Fitting a helical minibinder to a DUF4258 domain

This site asks one binder to satisfy two kinds of chemistry. The target, a DUF4258 domain-containing protein from Bacteroidota, presents a greasy helical stretch beside a polar surface of acids, amides and bases. The 80-residue binder must cover the first without leaving polar groups unpartnered on the second.

Target sequence: MTFLKRLKFYGFGFGLGLMIVYALFGTRSCVTPNEQKMQELVFQQFQLSEKAKCKLICLRKNEQLLKIELRHFEVNYDVSDVHKKPCGEYFIQPKKEFTSSYNYKLVMRDCDTITRIDDISITSSTTCTCQ

Starting binder: SLEMMIETTRGYIGMLERMIVATRARIAEVRRLQEENKGASEEKRMRLKRAVIQNHLFLERLQETLAMVRAILAALEAQQ

Computed backbone of the complex, before any changes:
Amino acid sequence: MTFLKRLKFYGFGFGLGLMIVYALFGTRSCVTPNEQKMQELVFQQFQLSEKAKCKLICLRKNEQLLKIELRHFEVNYDVSDVHKKPCGEYFIQPKKEFTSSYNYKLVMRDCDTITRIDDISITSSTTCTCQ
Amino acid sequence: SLEMMIETTRGYIGMLERMIVATRARIAEVRRLQEENKGASEEKRMRLKRAVIQNHLFLERLQETLAMVRAILAALEAQQ
């Protein structure tokens, strides 16, 4: 009786420990190149142009909320100029399943240690006077 | 016993919290190295960039794991 209770306790502790190790060090099987680039852009410090700052205020969002929402966004490589100097240019749009959830697109530059946000394009008819 | 399972779970939470602090410190250190190595080879600059990104990804895993373990603790405490 006491021996079995000890085994259950050690089984819980060992089992939980193994789950933690798996959660931390388990290999992700599917990170696409697009998703990897989005991670690279989002994990850099943002530097917003004056135009982009104004557009973000029009959207009633801040930088922190923007980084959260960008998890639902992707790079549109068809229109991006990744070899543009001095920093590659990336056009960012909502993923296909989220196109009705978001009313904006972004133009980002990958400047090695920072992500510049050159513009935010608002697709709604809401007037925003950020020229 | 239930009390022992709760104490063990709290121990794991403490470990995860310390790992989060350490990982944030490492991110800050690698960013400092990036500033010191702006003039380095492209290969070295890309390695440092990848190191920052990998540490951020690990930090996200730590935070997700901590949330999971905290939920387990809450469930165990509800059994008292």

Initially, binder helix 1 lies mainly along the target's hydrophobic stretch, while helix 2 runs from target Phe12 past Leu24 to Phe43 and Asp112. All structures and binding effects here are computational judgments, not measurements. Each variant is built on, and compared with, the best design so far, the incumbent.

1. V52F with H56N appears neutral in the prediction. On binder helix 2, Phe52 reaches target Phe43, which valine did not steadily touch, and Asn56 keeps histidine's contact with that ring. Binder Arg31 loses its hydrogen bond to the Phe43 backbone, perhaps offsetting the gain. Neither replacement is kept.

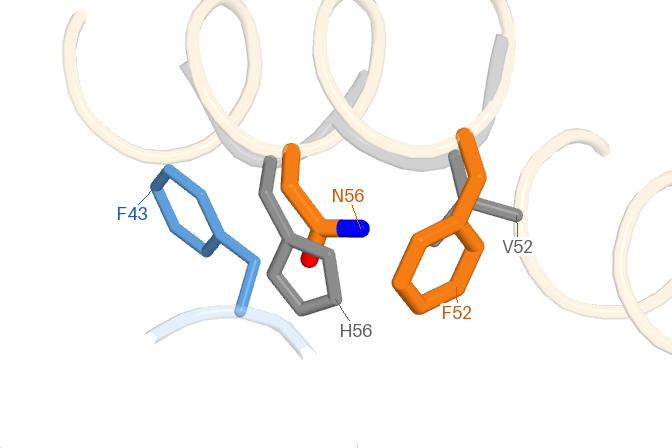
H56N and V52F beside target Phe43, with old side chains gray, new ones orange and target residues blue. These views use one predicted model apiece and draw its polar contacts as dashes; the text follows the consensus of the predictions, so the two can differ.

2. Predicted binding under T8I, R50M and L57D is impaired. Binder Ile8 packs more fully against target Phe9 and Gly13, and Met50 grazes target Gln36. Asp57 trades leucine's packing on target Gln39 and Phe43 for a salt bridge to Arg28, possibly a poor exchange, though the three effects are inseparable.

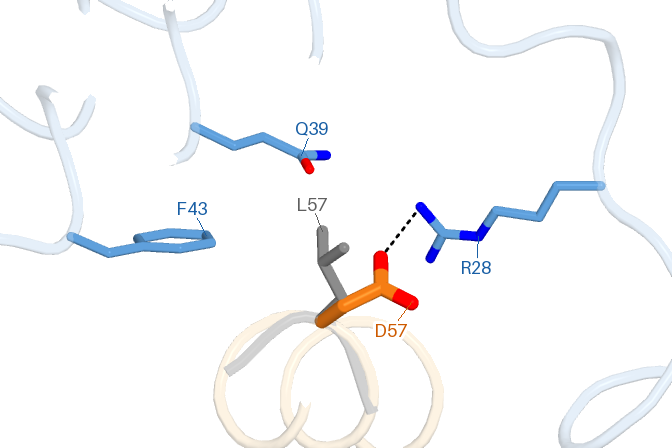
L57D with target Arg28, Gln39 and Phe43.

3. I53T with H56N strengthens predicted binding and becomes the incumbent. Binder Thr53 keeps the contact with target Glu40 and adds Gln39, while Asn56 stays on Phe43. A small hydroxyl-bearing side chain plausibly suits these polar neighbors better than isoleucine, but the credit belongs to the pair.

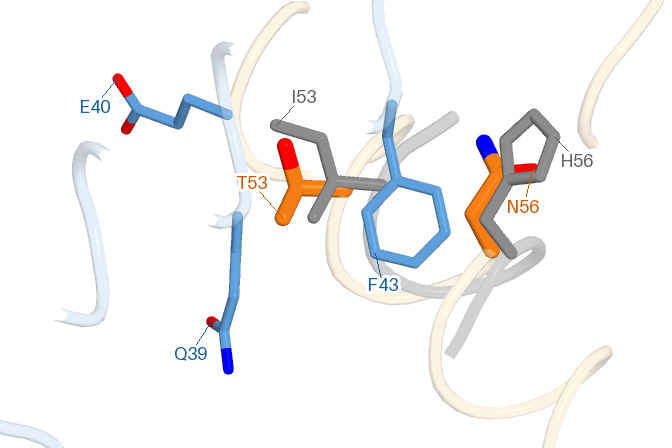
I53T and H56N with target Gln39, Glu40 and Phe43.

4. With E64D, expected affinity is similar, and the incumbent stays. Binder Glu64 only brushes target Arg71, and the shorter aspartate has no steady partner, so that contact seems dispensable.

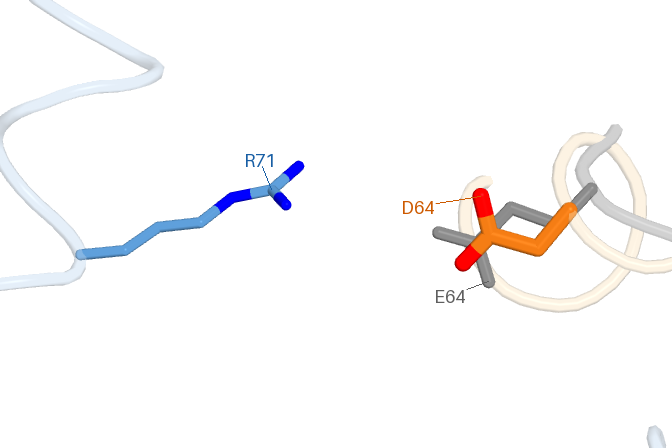
E64D near target Arg71.

5. V52F alone appears to boost modelled binding and is carried forward. Valine scarcely reaches target Phe43, whereas phenylalanine packs against it, probably supplying useful ring-to-ring contact. The same replacement brought no net gain in variant 1, which had Ile53 rather than Thr53, so its value seems to depend on that neighbor.

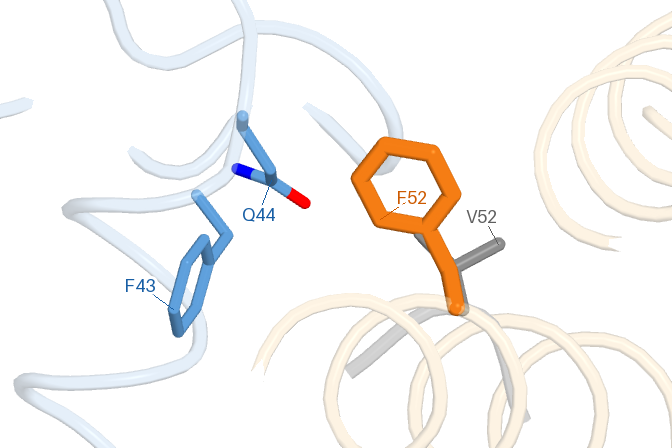
V52F with target Phe43 and Gln44.

6. Predicted binding under M19L, F52M and E60V is weaker. Binder Met52 fails to hold target Phe43, and Val60 still touches that ring but cannot replace glutamate's salt bridge to Arg71. Either loss seems likelier to matter than binder position 19 giving up a marginal contact with target Leu24.

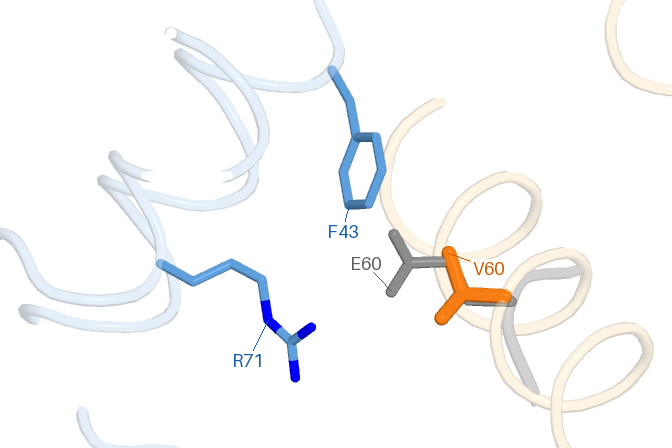
E60V with target Phe43 and Arg71.

7. L62Y weakens predicted binding. Tyrosine packs on target Leu24 as leucine did, but binder Phe58, a helical turn away, loses target Phe25. The larger ring may disturb the fit around this hydrophobic patch.

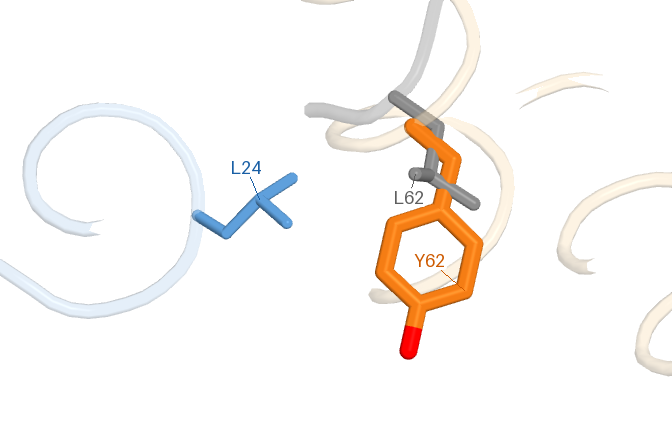
L62Y against target Leu24.

8. With M19A, A22G and F52L, expected affinity is lower. Binder Leu52 only skims target Phe43, again suggesting that an aliphatic chain substitutes poorly for the ring. Ala19 loses a faint contact with target Leu24, and Gly22, which has no target partner, may loosen helix 1.

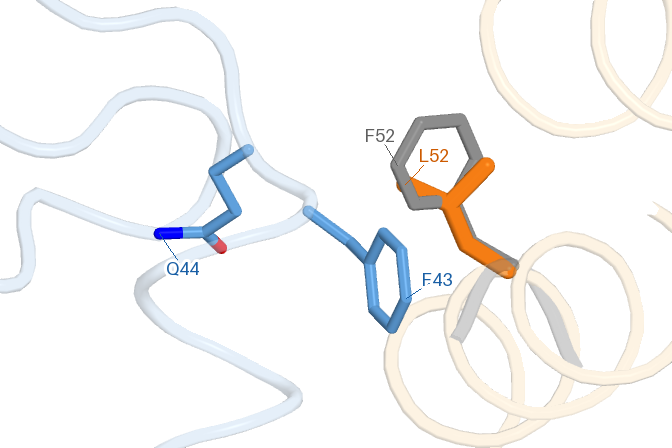
F52L with target Phe43 and Gln44.

9. R47E, L57Q and L62A together appear to boost modelled binding, and all enter the incumbent. Binder Gln57 preserves leucine's packing on target Gln39 and Phe43 while adding hydrogen bonds to Gln36 and Gln39, a natural match for an amide. Ala62 largely withdraws from target Leu24, and binder Leu16 and Met19 now pack there. Position 47 has no steady contact before or after. Individual contributions remain unresolved.

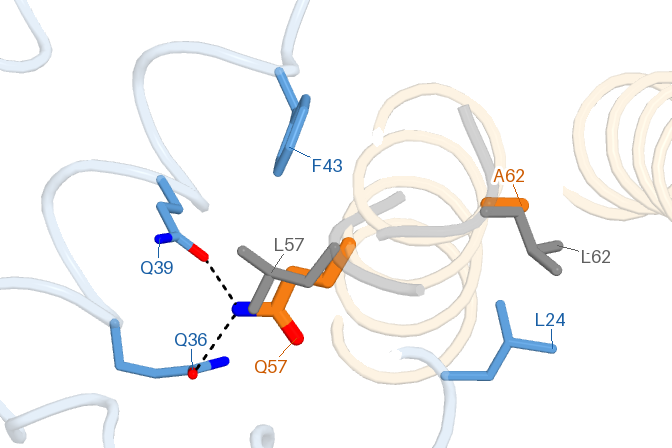
L57Q and L62A with target Leu24, Gln36, Gln39 and Phe43.

10. Predicted binding under F58R, E60Y and A62L is impaired. Binder Arg58 gives up most of phenylalanine's packing on target Leu24 and Phe25, putting charge beside a greasy patch. Tyr60 hydrogen-bonds to target Arg71 but cannot form a salt bridge. Leu62 returns to Leu24 as binder Leu16 and Met19 leave it, suggesting competition for that surface.

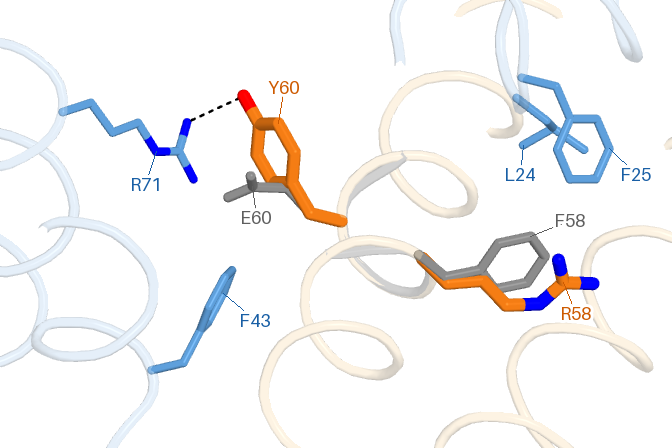
E60Y and F58R with target Leu24, Phe25, Phe43 and Arg71.

11. R45H with E60K greatly weakens predicted binding. Two salt bridges disappear, binder Arg45 to target Asp112 and binder Glu60 to target Arg71, and neither new residue finds a steady partner. Histidine is shorter and mostly uncharged, while lysine carries the same charge as Arg71, so both changes could hurt.

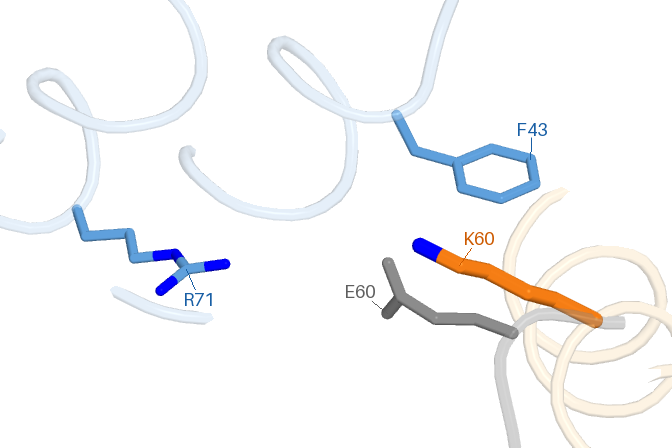
E60K with target Phe43 and Arg71.

12. With L2M, N56D and E64A, expected affinity is far lower. Binder positions 2 and 64 have no steady contacts either way, but Asp56 loses asparagine's hold on target Phe43. Binder Phe52 also leaves that ring, and Gln57 loses its hydrogen bonds. A carboxylate, costly to dehydrate beside an aromatic face, is the likeliest cause.

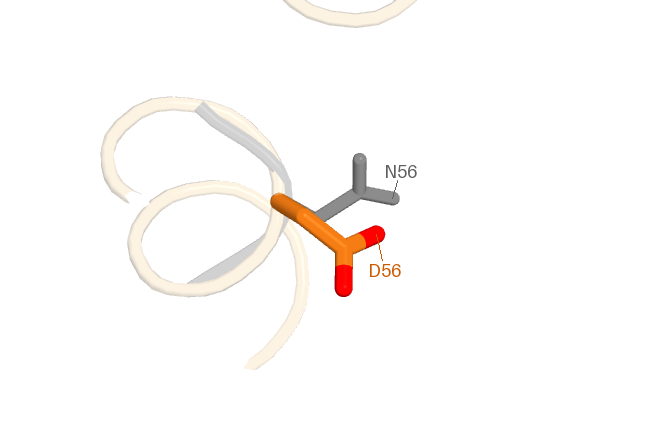
N56D, with the old binder laid onto the new pose and no target residue close enough to be drawn.

13. T9Q, N56V and R61Q appear to compromise modelled binding severely. In the incumbent, binder Thr9 packs on target Leu16, Asn56 touches Phe43, and Arg61 hydrogen-bonds to the Leu24 backbone. The variant cannot be placed reliably on the target, so no new contacts are available to explain the drop.

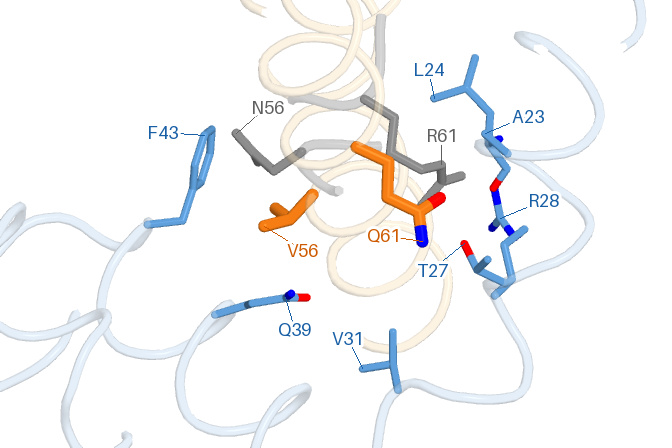
R61Q and N56V with target Ala23, Leu24, Thr27, Arg28, Val31, Gln39 and Phe43.

14. Predicted binding under M19G is preserved, and the incumbent stands. Binder positions 19 and 16 both lose their packing on target Leu24. These helix 1 contacts therefore seem inessential, and probably do not account for the gain in variant 9.

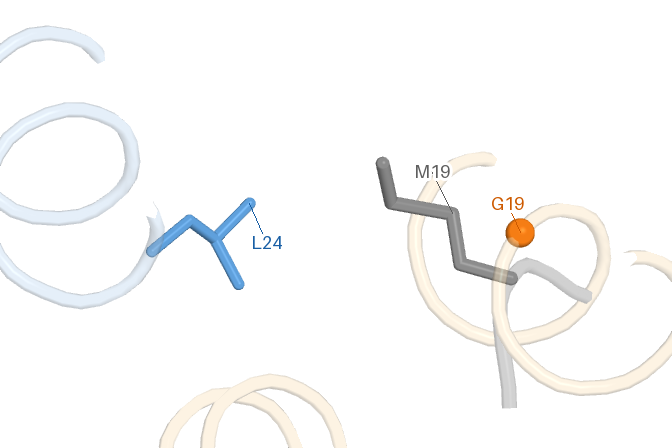
M19G near target Leu24.

15. K49L with R61Y sharply weakens predicted binding, leaving the docking uncertain. Binder Lys49, although close to target Lys37, had packed on Glu40, paired with Asp110 and hydrogen-bonded to the Asp112 backbone. Leucine can make neither polar link. Arg61, the partner of the target Leu24 backbone, is also replaced in variant 13, which is suggestive but does not isolate it.

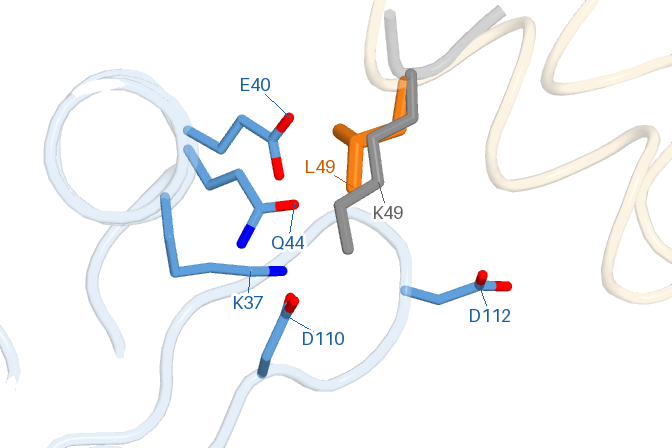
K49L with target Lys37, Glu40, Gln44, Asp110 and Asp112.

16. With L16G, A62E and L76F, expected affinity is lower. Binder Phe76 keeps leucine's contact with target Phe12, while Glu62 sets an acid against hydrophobic Leu24. Gly16 loses Leu24, and binder Thr9 slips off target Leu16. An awkwardly placed charge or a less stable helix 1 could be responsible.

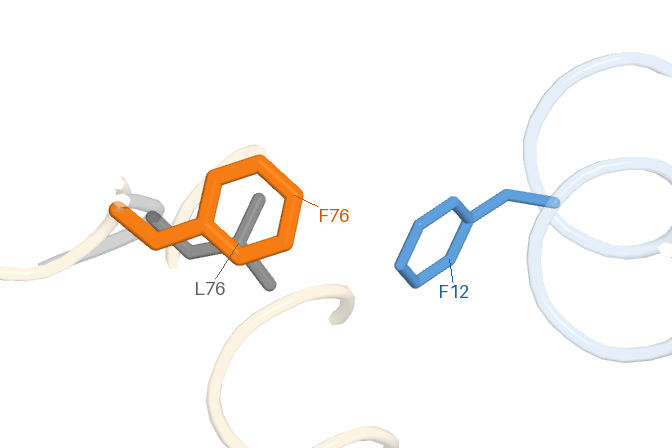
L76F against target Phe12.

17. F52L, T53F and Q57L appear to compromise modelled binding heavily. Binder Phe53 spreads across target Gln36, Gln39, Glu40 and Phe43, where threonine touched only Glu40. But Leu52 loses Phe43, and Leu57 retains it while forfeiting the hydrogen bonds to both target glutamines. Broader hydrophobic contact seems poor compensation on this polar surface.

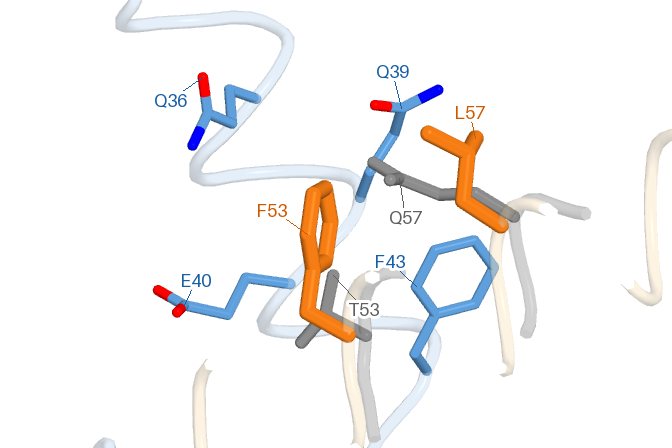
T53F and Q57L with target Gln36, Gln39, Glu40 and Phe43.

18. Predicted binding under Y12N, N56V and E60Y is badly impaired. Binder Tyr12 had covered target Leu16, Gly17 and Ile20 and hydrogen-bonded to the Gly13 backbone; the short asparagine keeps only Ile20. Val56 still touches target Phe43, while Tyr60 abandons Arg71 for Gln39 and Phe43. Binder Arg45 also loses its salt bridge to target Asp112, so the damage may have several sources.

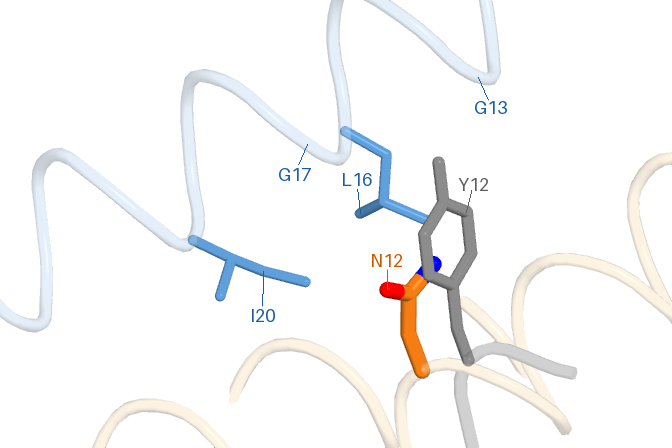
Y12N with target Gly13, Leu16, Gly17 and Ile20.

The best design overall is variant 9, carrying R47E, V52F, I53T, H56N, L57Q and L62A. Its interface is confidently modelled, and its predicted binding is far better than the starting binder's.

Final binder: SLEMMIETTRGYIGMLERMIVATRARIAEVRRLQEENKGASEEKRMELKRAFTQNNQFLERAQETLAMVRAILAALEAQQ

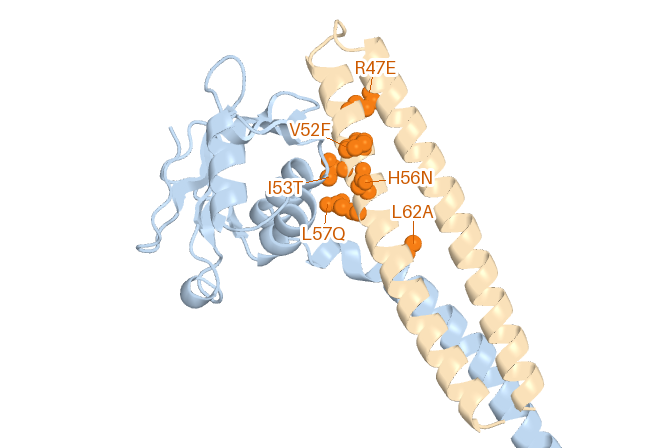
The final complex, with the target pale blue, the binder pale orange and side chains that differ from the start as orange spheres.

On the target's hydrophobic stretch, the predictions favor binder Tyr12 lying over Gly13 to Ile20, Phe58 against Leu24 and Phe25, and Arg61 reaching the Leu24 backbone. Around target Phe43, they favor an aromatic ring at binder position 52, accompanied by neutral polar residues: Thr53, Asn56 and the hydrogen-bonding Gln57. Charges are favored where they have partners, with binder Arg45 facing target Asp112, Lys49 facing Asp110 and Glu60 facing Arg71.

The predictions argue against aliphatic substitutes at binder position 52, acids at 56 or 57, charge at 58 or 62, a bulky ring at 53 or 62, and removing the acid at 60. Positions 19 and 64 look tolerant. Most of these preferences come from combined replacements; the clearest single-residue evidence is for Phe52 and against Tyr62.